# Designing a minibinder against an AraC family regulator

The starting design is a 72-residue minibinder that lays its first and third helices against an AraC family transcriptional regulator from Eubacteriales.

Target: MEDATQFFNEHFAEDFSIEDYTQSRHVSTCWFIRSFKRYNDVTPMQYILNLRITNAKTLLRTTTFSVADVTAIVGYENPLYFSRLFKKQTGLPPSEFRNNHDVMFITKNDYEI

Starting design: SLPEPILMGAGEILDEAMKSFKKAFAAGDPKAEEIQEALEKLSEKMQPIPPESANLIALVANFFRREIKKAQ

Predicted complex (target, then binder):
Amino acid sequence: MEDATQFFNEHFAEDFSIEDYTQSRHVSTCWFIRSFKRYNDVTPMQYILNLRITNAKTLLRTTTFSVADVTAIVGYENPLYFSRLFKKQTGLPPSEFRNNHDVMFITKNDYEI
Amino acid sequence: SLPEPILMGAGEILDEAMKSFKKAFAAGDPKAEEIQEALEKLSEKMQPIPPESANLIALVANFFRREIKKAQ
């Protein structure tokens, strides 16, 4: 399982599937998913999603990259799909996350006009 | 001299690299590959630095590599 997490850490943004990974290692995909979840408490698909979201957060906070560029960098093709997914995972769409990382701190005092 | 690129934070380095990459890539200029390679080498040099910065630089270098490969 350590080899799998290292591979995913290095390749999460690339166009690959869990099936492609397991075929190259000559193991059953079903067995791999169960074993990975037992060791890591999440499925491989959830592990990759978490990597993509975490890195998107960091890009949004530290760069001026567009949401479209952030989307492509972390491995998604469709910025609208990514924005919905990002909001589901973090509570805010990407543009709001960047501008109001601490929404509670800002929105109560500001610009209604 | 020496200090300006070293004094830039990772985000500032990446903003500059993205601007330069997009300009060169749109023009078909081989400088796009040089920028990709420079980021990759930078991420490798950052061993003693917080892994987040090195990982982020490697991630953007990987994106540039993927874009270059699509154009081939």

On binder helix 1, L14 rests against target T63 and F65, D15 hydrogen-bonds to target T64, M18 lies against target F65 and D69, and K22 forms a salt bridge with that same D69. On helix 3, binder L56, L59, V60 and F63 cover a surface made of target F12, N55, T58, L59, F65, A72 and I73. Binder N62 and R66 add hydrogen bonds.

All structures and binding effects described here are computed, not measured. Each step mutates the parent sequence, meaning the best design so far, and mutations always refer to the binder.

## 1. D15->A and R65->W

When D15->A and R65->W are introduced, the predicted complex is about as tight as before. Alanine gives up the aspartate's hydrogen bonds to target T64, while tryptophan, like the arginine it replaces, only grazes target E14. The bonds may be dispensable, although the paired mutation could mask a cost. Neither mutation is kept.

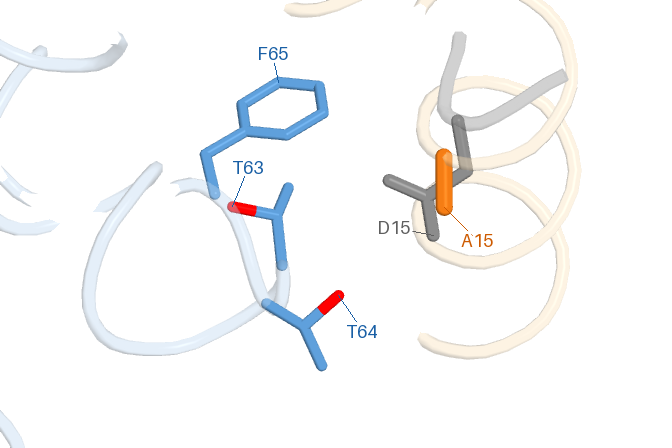
D15->A beside target T63, T64 and F65, with the old side chain gray, the new one orange and target residues blue. Dashes in these pictures mark polar contacts in a single prediction; the description keeps to bonds found in a majority of the models.

## 2. E12->K

E12->K leaves the design a stronger predicted binder. Both glutamate and lysine merely brush target T62, so direct contacts do not explain the gain, though the charge reversal might act at longer range. This variant becomes the parent sequence.

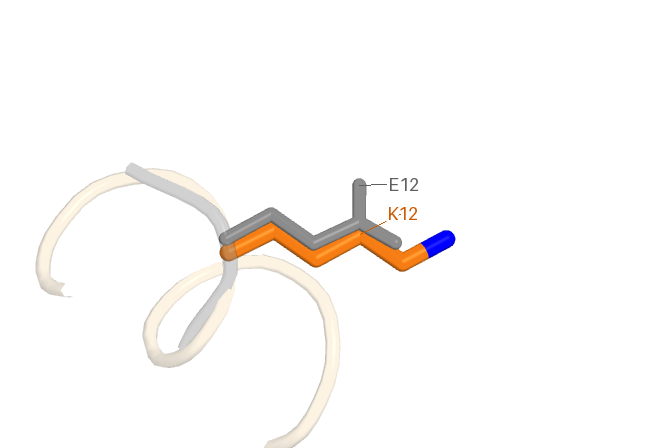
E12->K, with no target residue close enough to be drawn.

## 3. G11->R

Under G11->R, predicted affinity for the target goes down. Glycine makes only glancing contact with target T62 and T63. Arginine settles against T62, but binder M8 loses its hold on that residue and binder V60 comes off target I73. A side chain here may keep the helices from seating closely. Glycine stays.

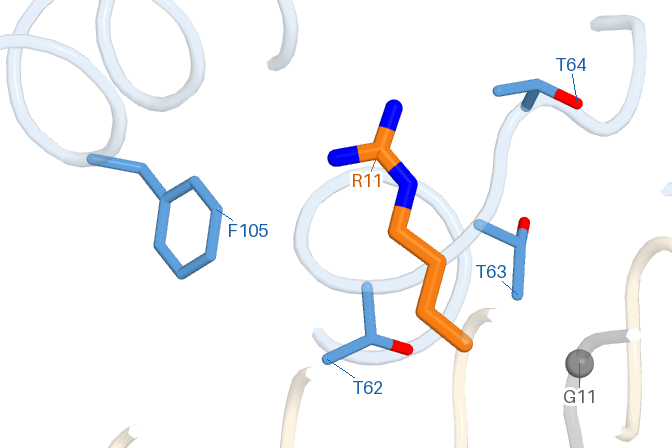
G11->R with target T62, T63, T64 and F105.

## 4. L56->E

When L56->E is introduced, the modelled complex is weaker. Glutamate lies against target T58 and L59 as leucine does, while binder V60 loses contact with target I73. The likely cost is moving a carboxylate out of water onto a largely nonpolar patch. The mutation is dropped.

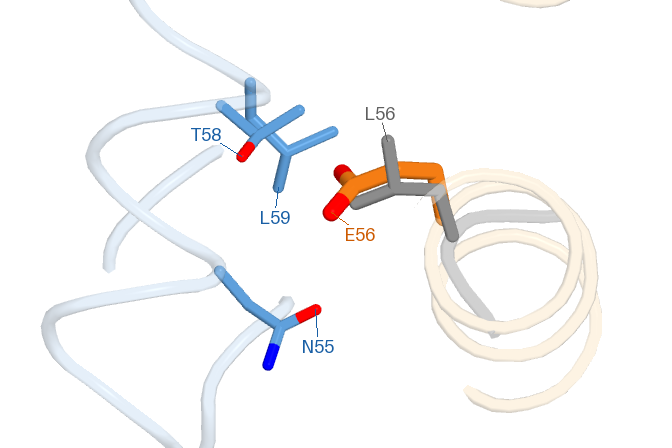
L56->E with target N55, T58 and L59.

## 5. M18->W and L56->H

Together, M18->W and L56->H are predicted to leave the design about as good a binder. Tryptophan keeps methionine's contacts with target F65 and D69, reaches target I73 and hydrogen-bonds to D69. Histidine takes leucine's place on target T58 and L59. Elsewhere, binder L14 leaves target F65, and binder R66 loses its hydrogen bonds to the backbone of target A72 and I73. Gains and losses may cancel, and neither mutation is carried forward.

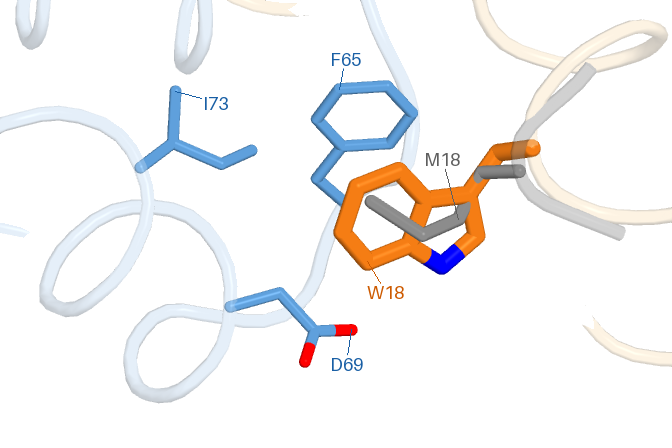
M18->W with target F65, D69 and I73.

## 6. L59->Y

Under L59->Y, computed affinity goes down. The binder's leucine nestles among target F12, N55 and I73. Tyrosine retains F12 and N55 and hydrogen-bonds to the backbone of target N9, but no longer meets I73. The new bond apparently does not repay the lost hydrophobic fit, and leucine remains.

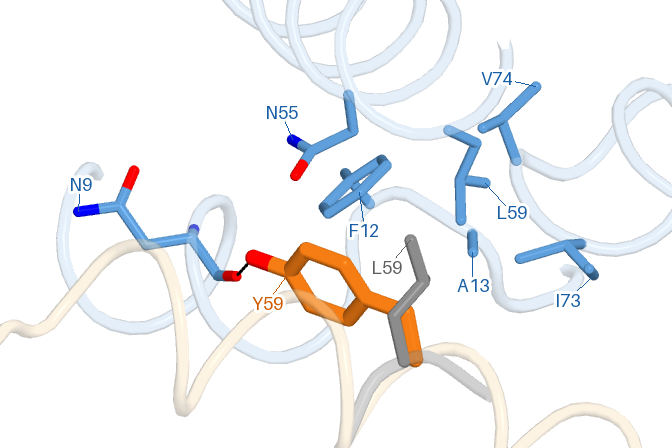
L59->Y with target residues including N9, F12, N55 and I73.

## 7. M18->E

When M18->E is introduced, the predicted complex is much weaker. Methionine spans target F65 and D69. Glutamate still touches F65, but brings its negative charge close to that of D69. Repulsion probably compounds the loss of a nonpolar partner for the aromatic ring. The parent sequence stands.

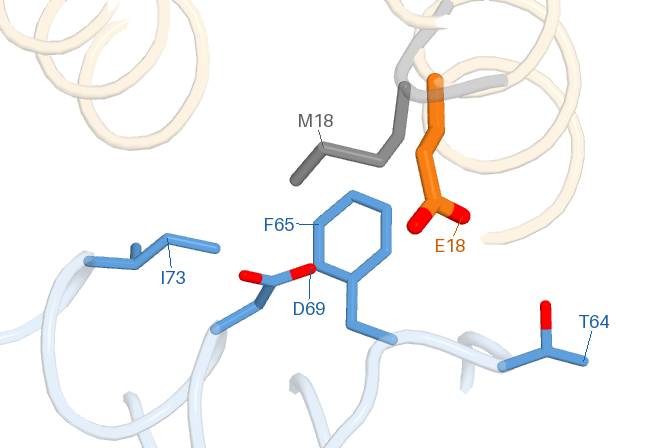
M18->E with target T64, F65, D69 and I73.

## 8. M8->R

M8->R leaves the design a roughly equal binder in the prediction. Methionine's contact with target T62 disappears, and arginine only skims target F105. That contact seems to contribute little. The mutation is not kept.

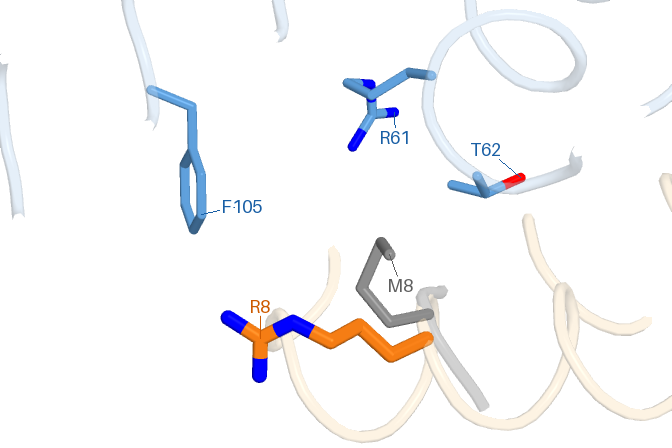
M8->R with target R61, T62 and F105.

## 9. D15->R and L59->N

Under D15->R and L59->N, expected affinity falls sharply. The binder cannot be placed reliably on the target, so its new contacts are unknown. The pair replaces both the aspartate that bonds to target T64 and the leucine that meets target F12, N55 and I73. Either change or both could be responsible, and both are discarded.

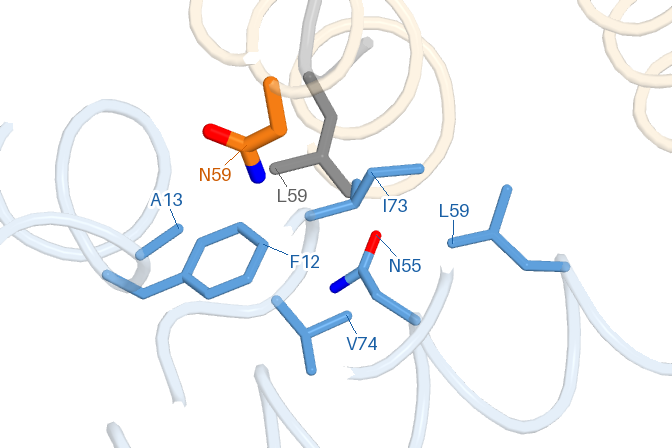
L59->N with target residues including F12, N55 and I73.

## 10. D15->Y

When D15->Y is introduced, the computed complex is weaker. Aspartate fits against target T63 and T64 and hydrogen-bonds to the latter, whereas tyrosine hardly engages target T64 or F65. Nearby, binder L7 replaces M8 on target T62. Since alanine also loses these bonds in step 1 without a net penalty, the ring's bulk may be the problem. Aspartate stays.

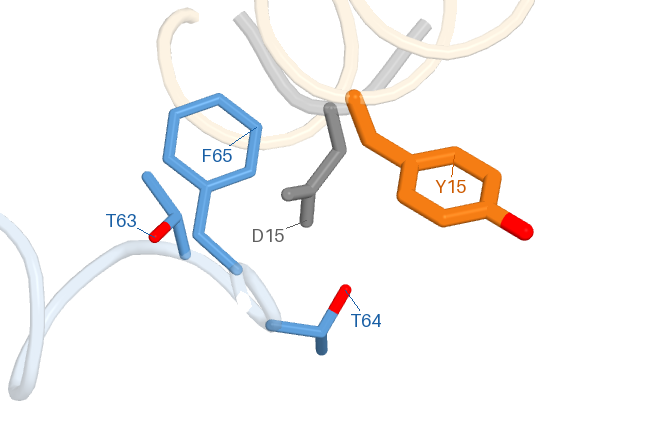
D15->Y with target T63, T64 and F65.

## 11. G11->S

G11->S leaves the design a weaker predicted binder. Serine makes fuller contact with target T62 than glycine does and hydrogen-bonds to its backbone. However, binder V60 separates from target I73, just as in step 3. Even a small side chain here seems to disturb packing elsewhere, and glycine is retained.

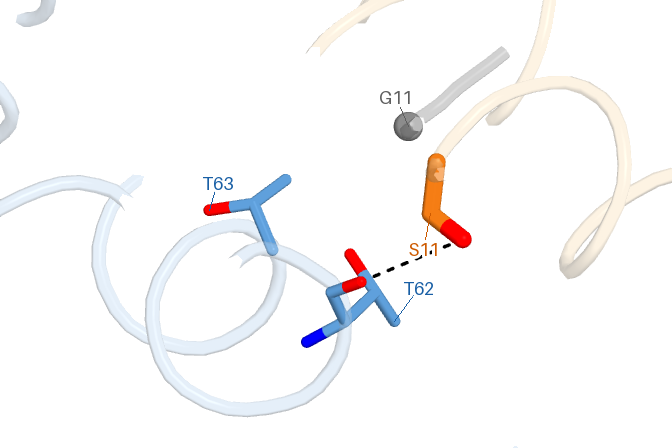
G11->S with target T62 and T63.

## 12. L56->F

Under L56->F, modelled affinity holds about steady. Phenylalanine covers target T58 and L59 as leucine does. The patch appears to accept a larger hydrophobic group without rewarding it. The parent sequence is unchanged.

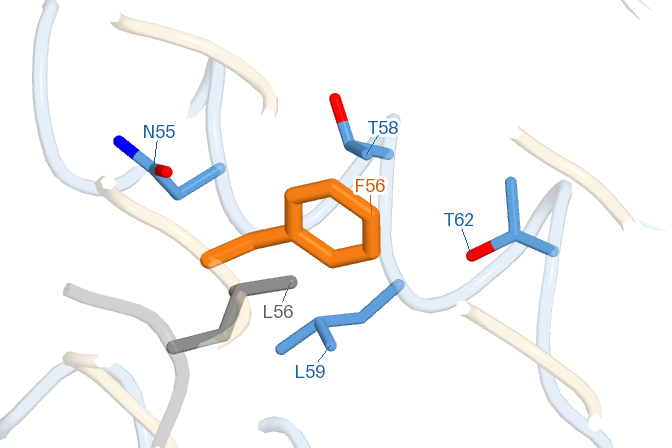
L56->F with target N55, T58, L59 and T62.

## 13. K12->Y

When K12->Y is introduced, predicted binding is essentially no different. Lysine's faint contact with target T62 goes, and tyrosine finds no lasting partner. This suggests that the gain in step 2 owes more to removing glutamate than to adding lysine. The parent sequence keeps K12.

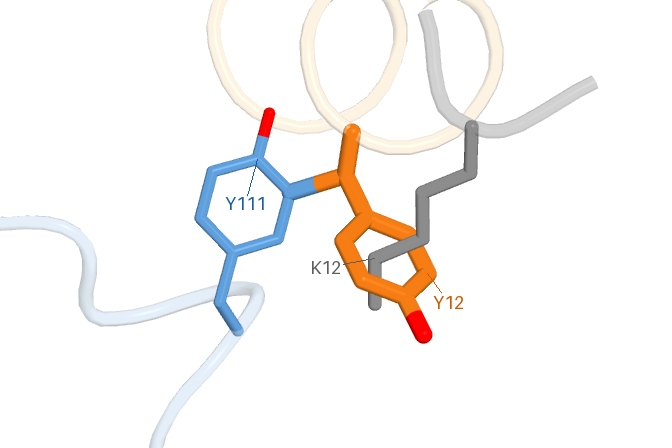
K12->Y with target Y111.

## 14. K12->Y and D15->K

K12->Y with D15->K leaves the design a far weaker binder, as computed. Tyrosine again has no stable target contact, and lysine forfeits the aspartate's hydrogen bonds, only grazing target T64 and F65. Binder M18 shifts from target D69 to I73, and binder V60 leaves target F65. Because K12->Y alone is neutral, D15->K is the likely cause, perhaps because a long, positive side chain suits this loop poorly. Both are dropped.

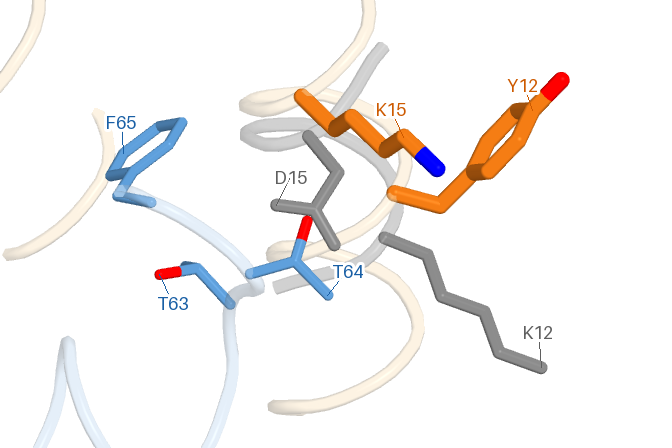
D15->K and K12->Y with target T63, T64 and F65.

## 15. M18->K

Under M18->K, predicted affinity drops steeply. Lysine preserves methionine's contacts with target F65 and D69 and forms a salt bridge to D69. But binder K22 loses its own bridge to D69, and binder L14 and V60 both come off F65. One bridge thus replaces another while packing erodes. With step 7, this suggests that neither charge suits the position. Methionine stays.

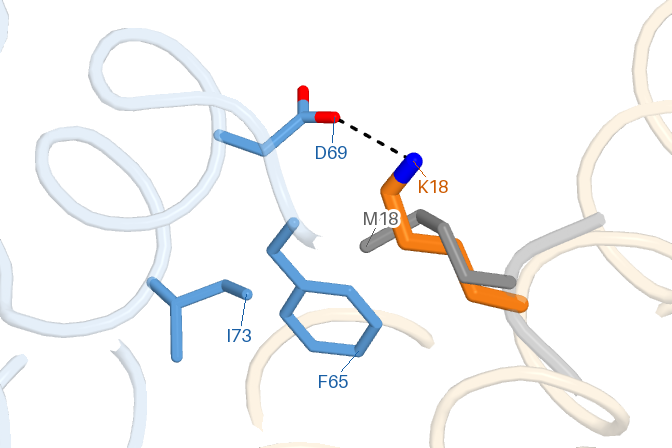
M18->K with target F65, D69 and I73.

## 16. P3->S and G9->A

When P3->S and G9->A are introduced, the modelled complex is tighter. Neither position has a persistent target contact before or after. Binder L7 gains contact with target T62 while binder L14 leaves target F65, which does not clearly explain the result. Alanine favors helices more than glycine does and may steady helix 1, but the two effects cannot be separated. Both mutations join the parent sequence.

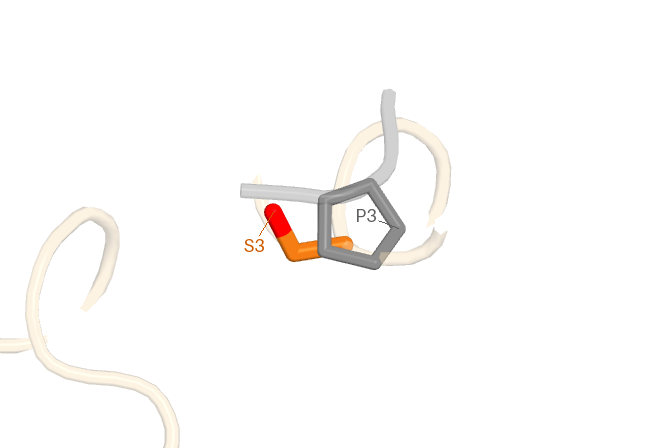
P3->S, with no target residue near enough to be drawn.

## 17. M8->Q

M8->Q is expected to leave the design about as good a binder. Glutamine keeps methionine's contact with target T62 and adds target F105, while binder L14 regains target F65. As in step 8, the position appears tolerant of polar side chains. The mutation is not adopted.

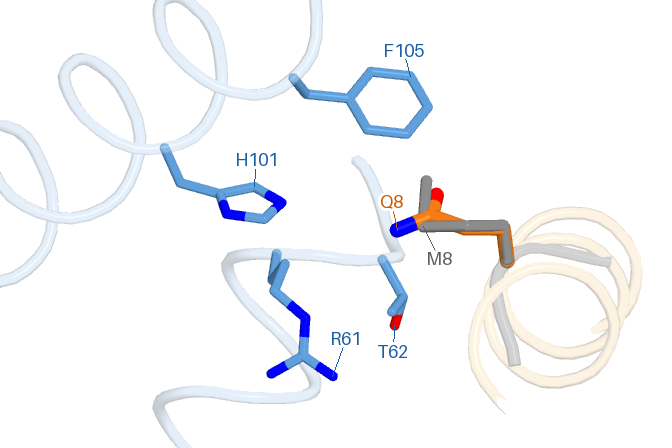
M8->Q with target R61, T62, H101 and F105.

## 18. L59->R

Under L59->R, computed affinity goes down by a large margin. Arginine hydrogen-bonds to the backbone of target N9 and still meets target F12, but loses leucine's contacts with target N55 and I73. It gives up more packing than tyrosine and brings charge into a mostly hydrophobic site, which may explain the heavier penalty. Leucine is retained.

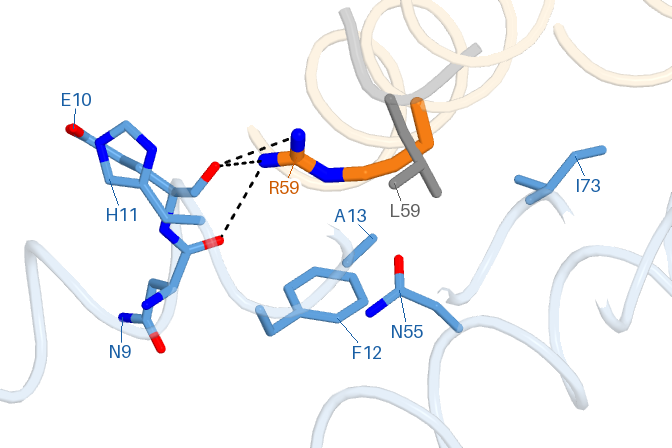
L59->R with target residues including N9, F12, N55 and I73.

## 19. L56->R

When L56->R is introduced, the predicted complex is far weaker. Leucine's contacts with target T58 and L59 vanish, arginine finds no consistent partner, and the binder sits differently on the target. The patch seems unable to accommodate a long, charged side chain in the original arrangement. The mutation is discarded.

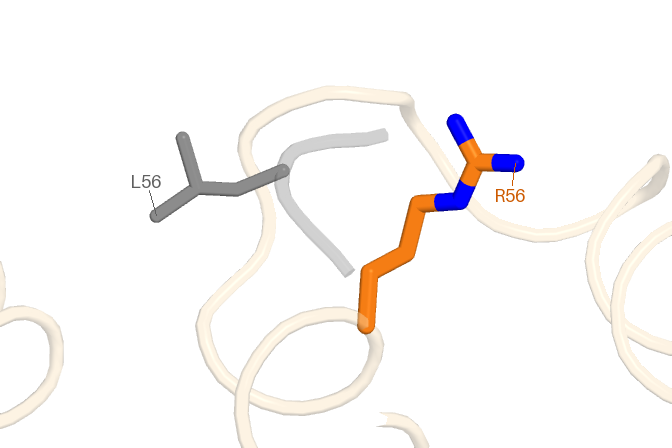
L56->R, with the old binder laid onto the new pose and no target residue close enough to be drawn.

## The final design

The best design overall comes from step 16: SLSEPILMAAGKILDEAMKSFKKAFAAGDPKAEEIQEALEKLSEKMQPIPPESANLIALVANFFRREIKKAQ

It carries P3->S, G9->A and E12->K and is predicted to bind more tightly than the start, with a confidently modelled interface. Most starting contacts persist. In addition, binder E4 forms a salt bridge with target R61, binder L7 lies against target T58 and T62, and binder M8 also meets T62.

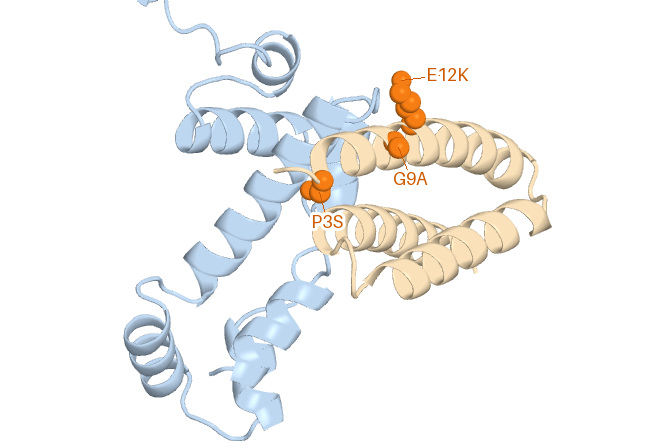
The final complex, with the target pale blue, the binder pale orange and side chains that differ from the start as orange spheres.

## What this target wants from a binder

The predictions favor uncharged, hydrophobic side chains at three binder positions: methionine at 18 against target F65 and D69, leucine or phenylalanine at 56 against target T58 and L59, and leucine at 59 among target F12, N55 and I73. Binder V60 and F63 extend this surface, with K22 and R66 supplying polar contacts, although no step tests those four.

Beside the target's T62 to F65 stretch, the predictions favor compact binder residues: glycine at 11 and aspartate at 15, where alanine may also serve. Binder position 8 is permissive, and the predicted gains come from positions with little or no target contact: lysine or tyrosine in place of glutamate at 12, and serine at 3 together with alanine at 9.

The predictions argue against charge at binder positions 18, 56 and 59, added side chains at 11, and bulky or positive residues at 15. They also disfavor trading hydrophobic packing for a new hydrogen bond or salt bridge.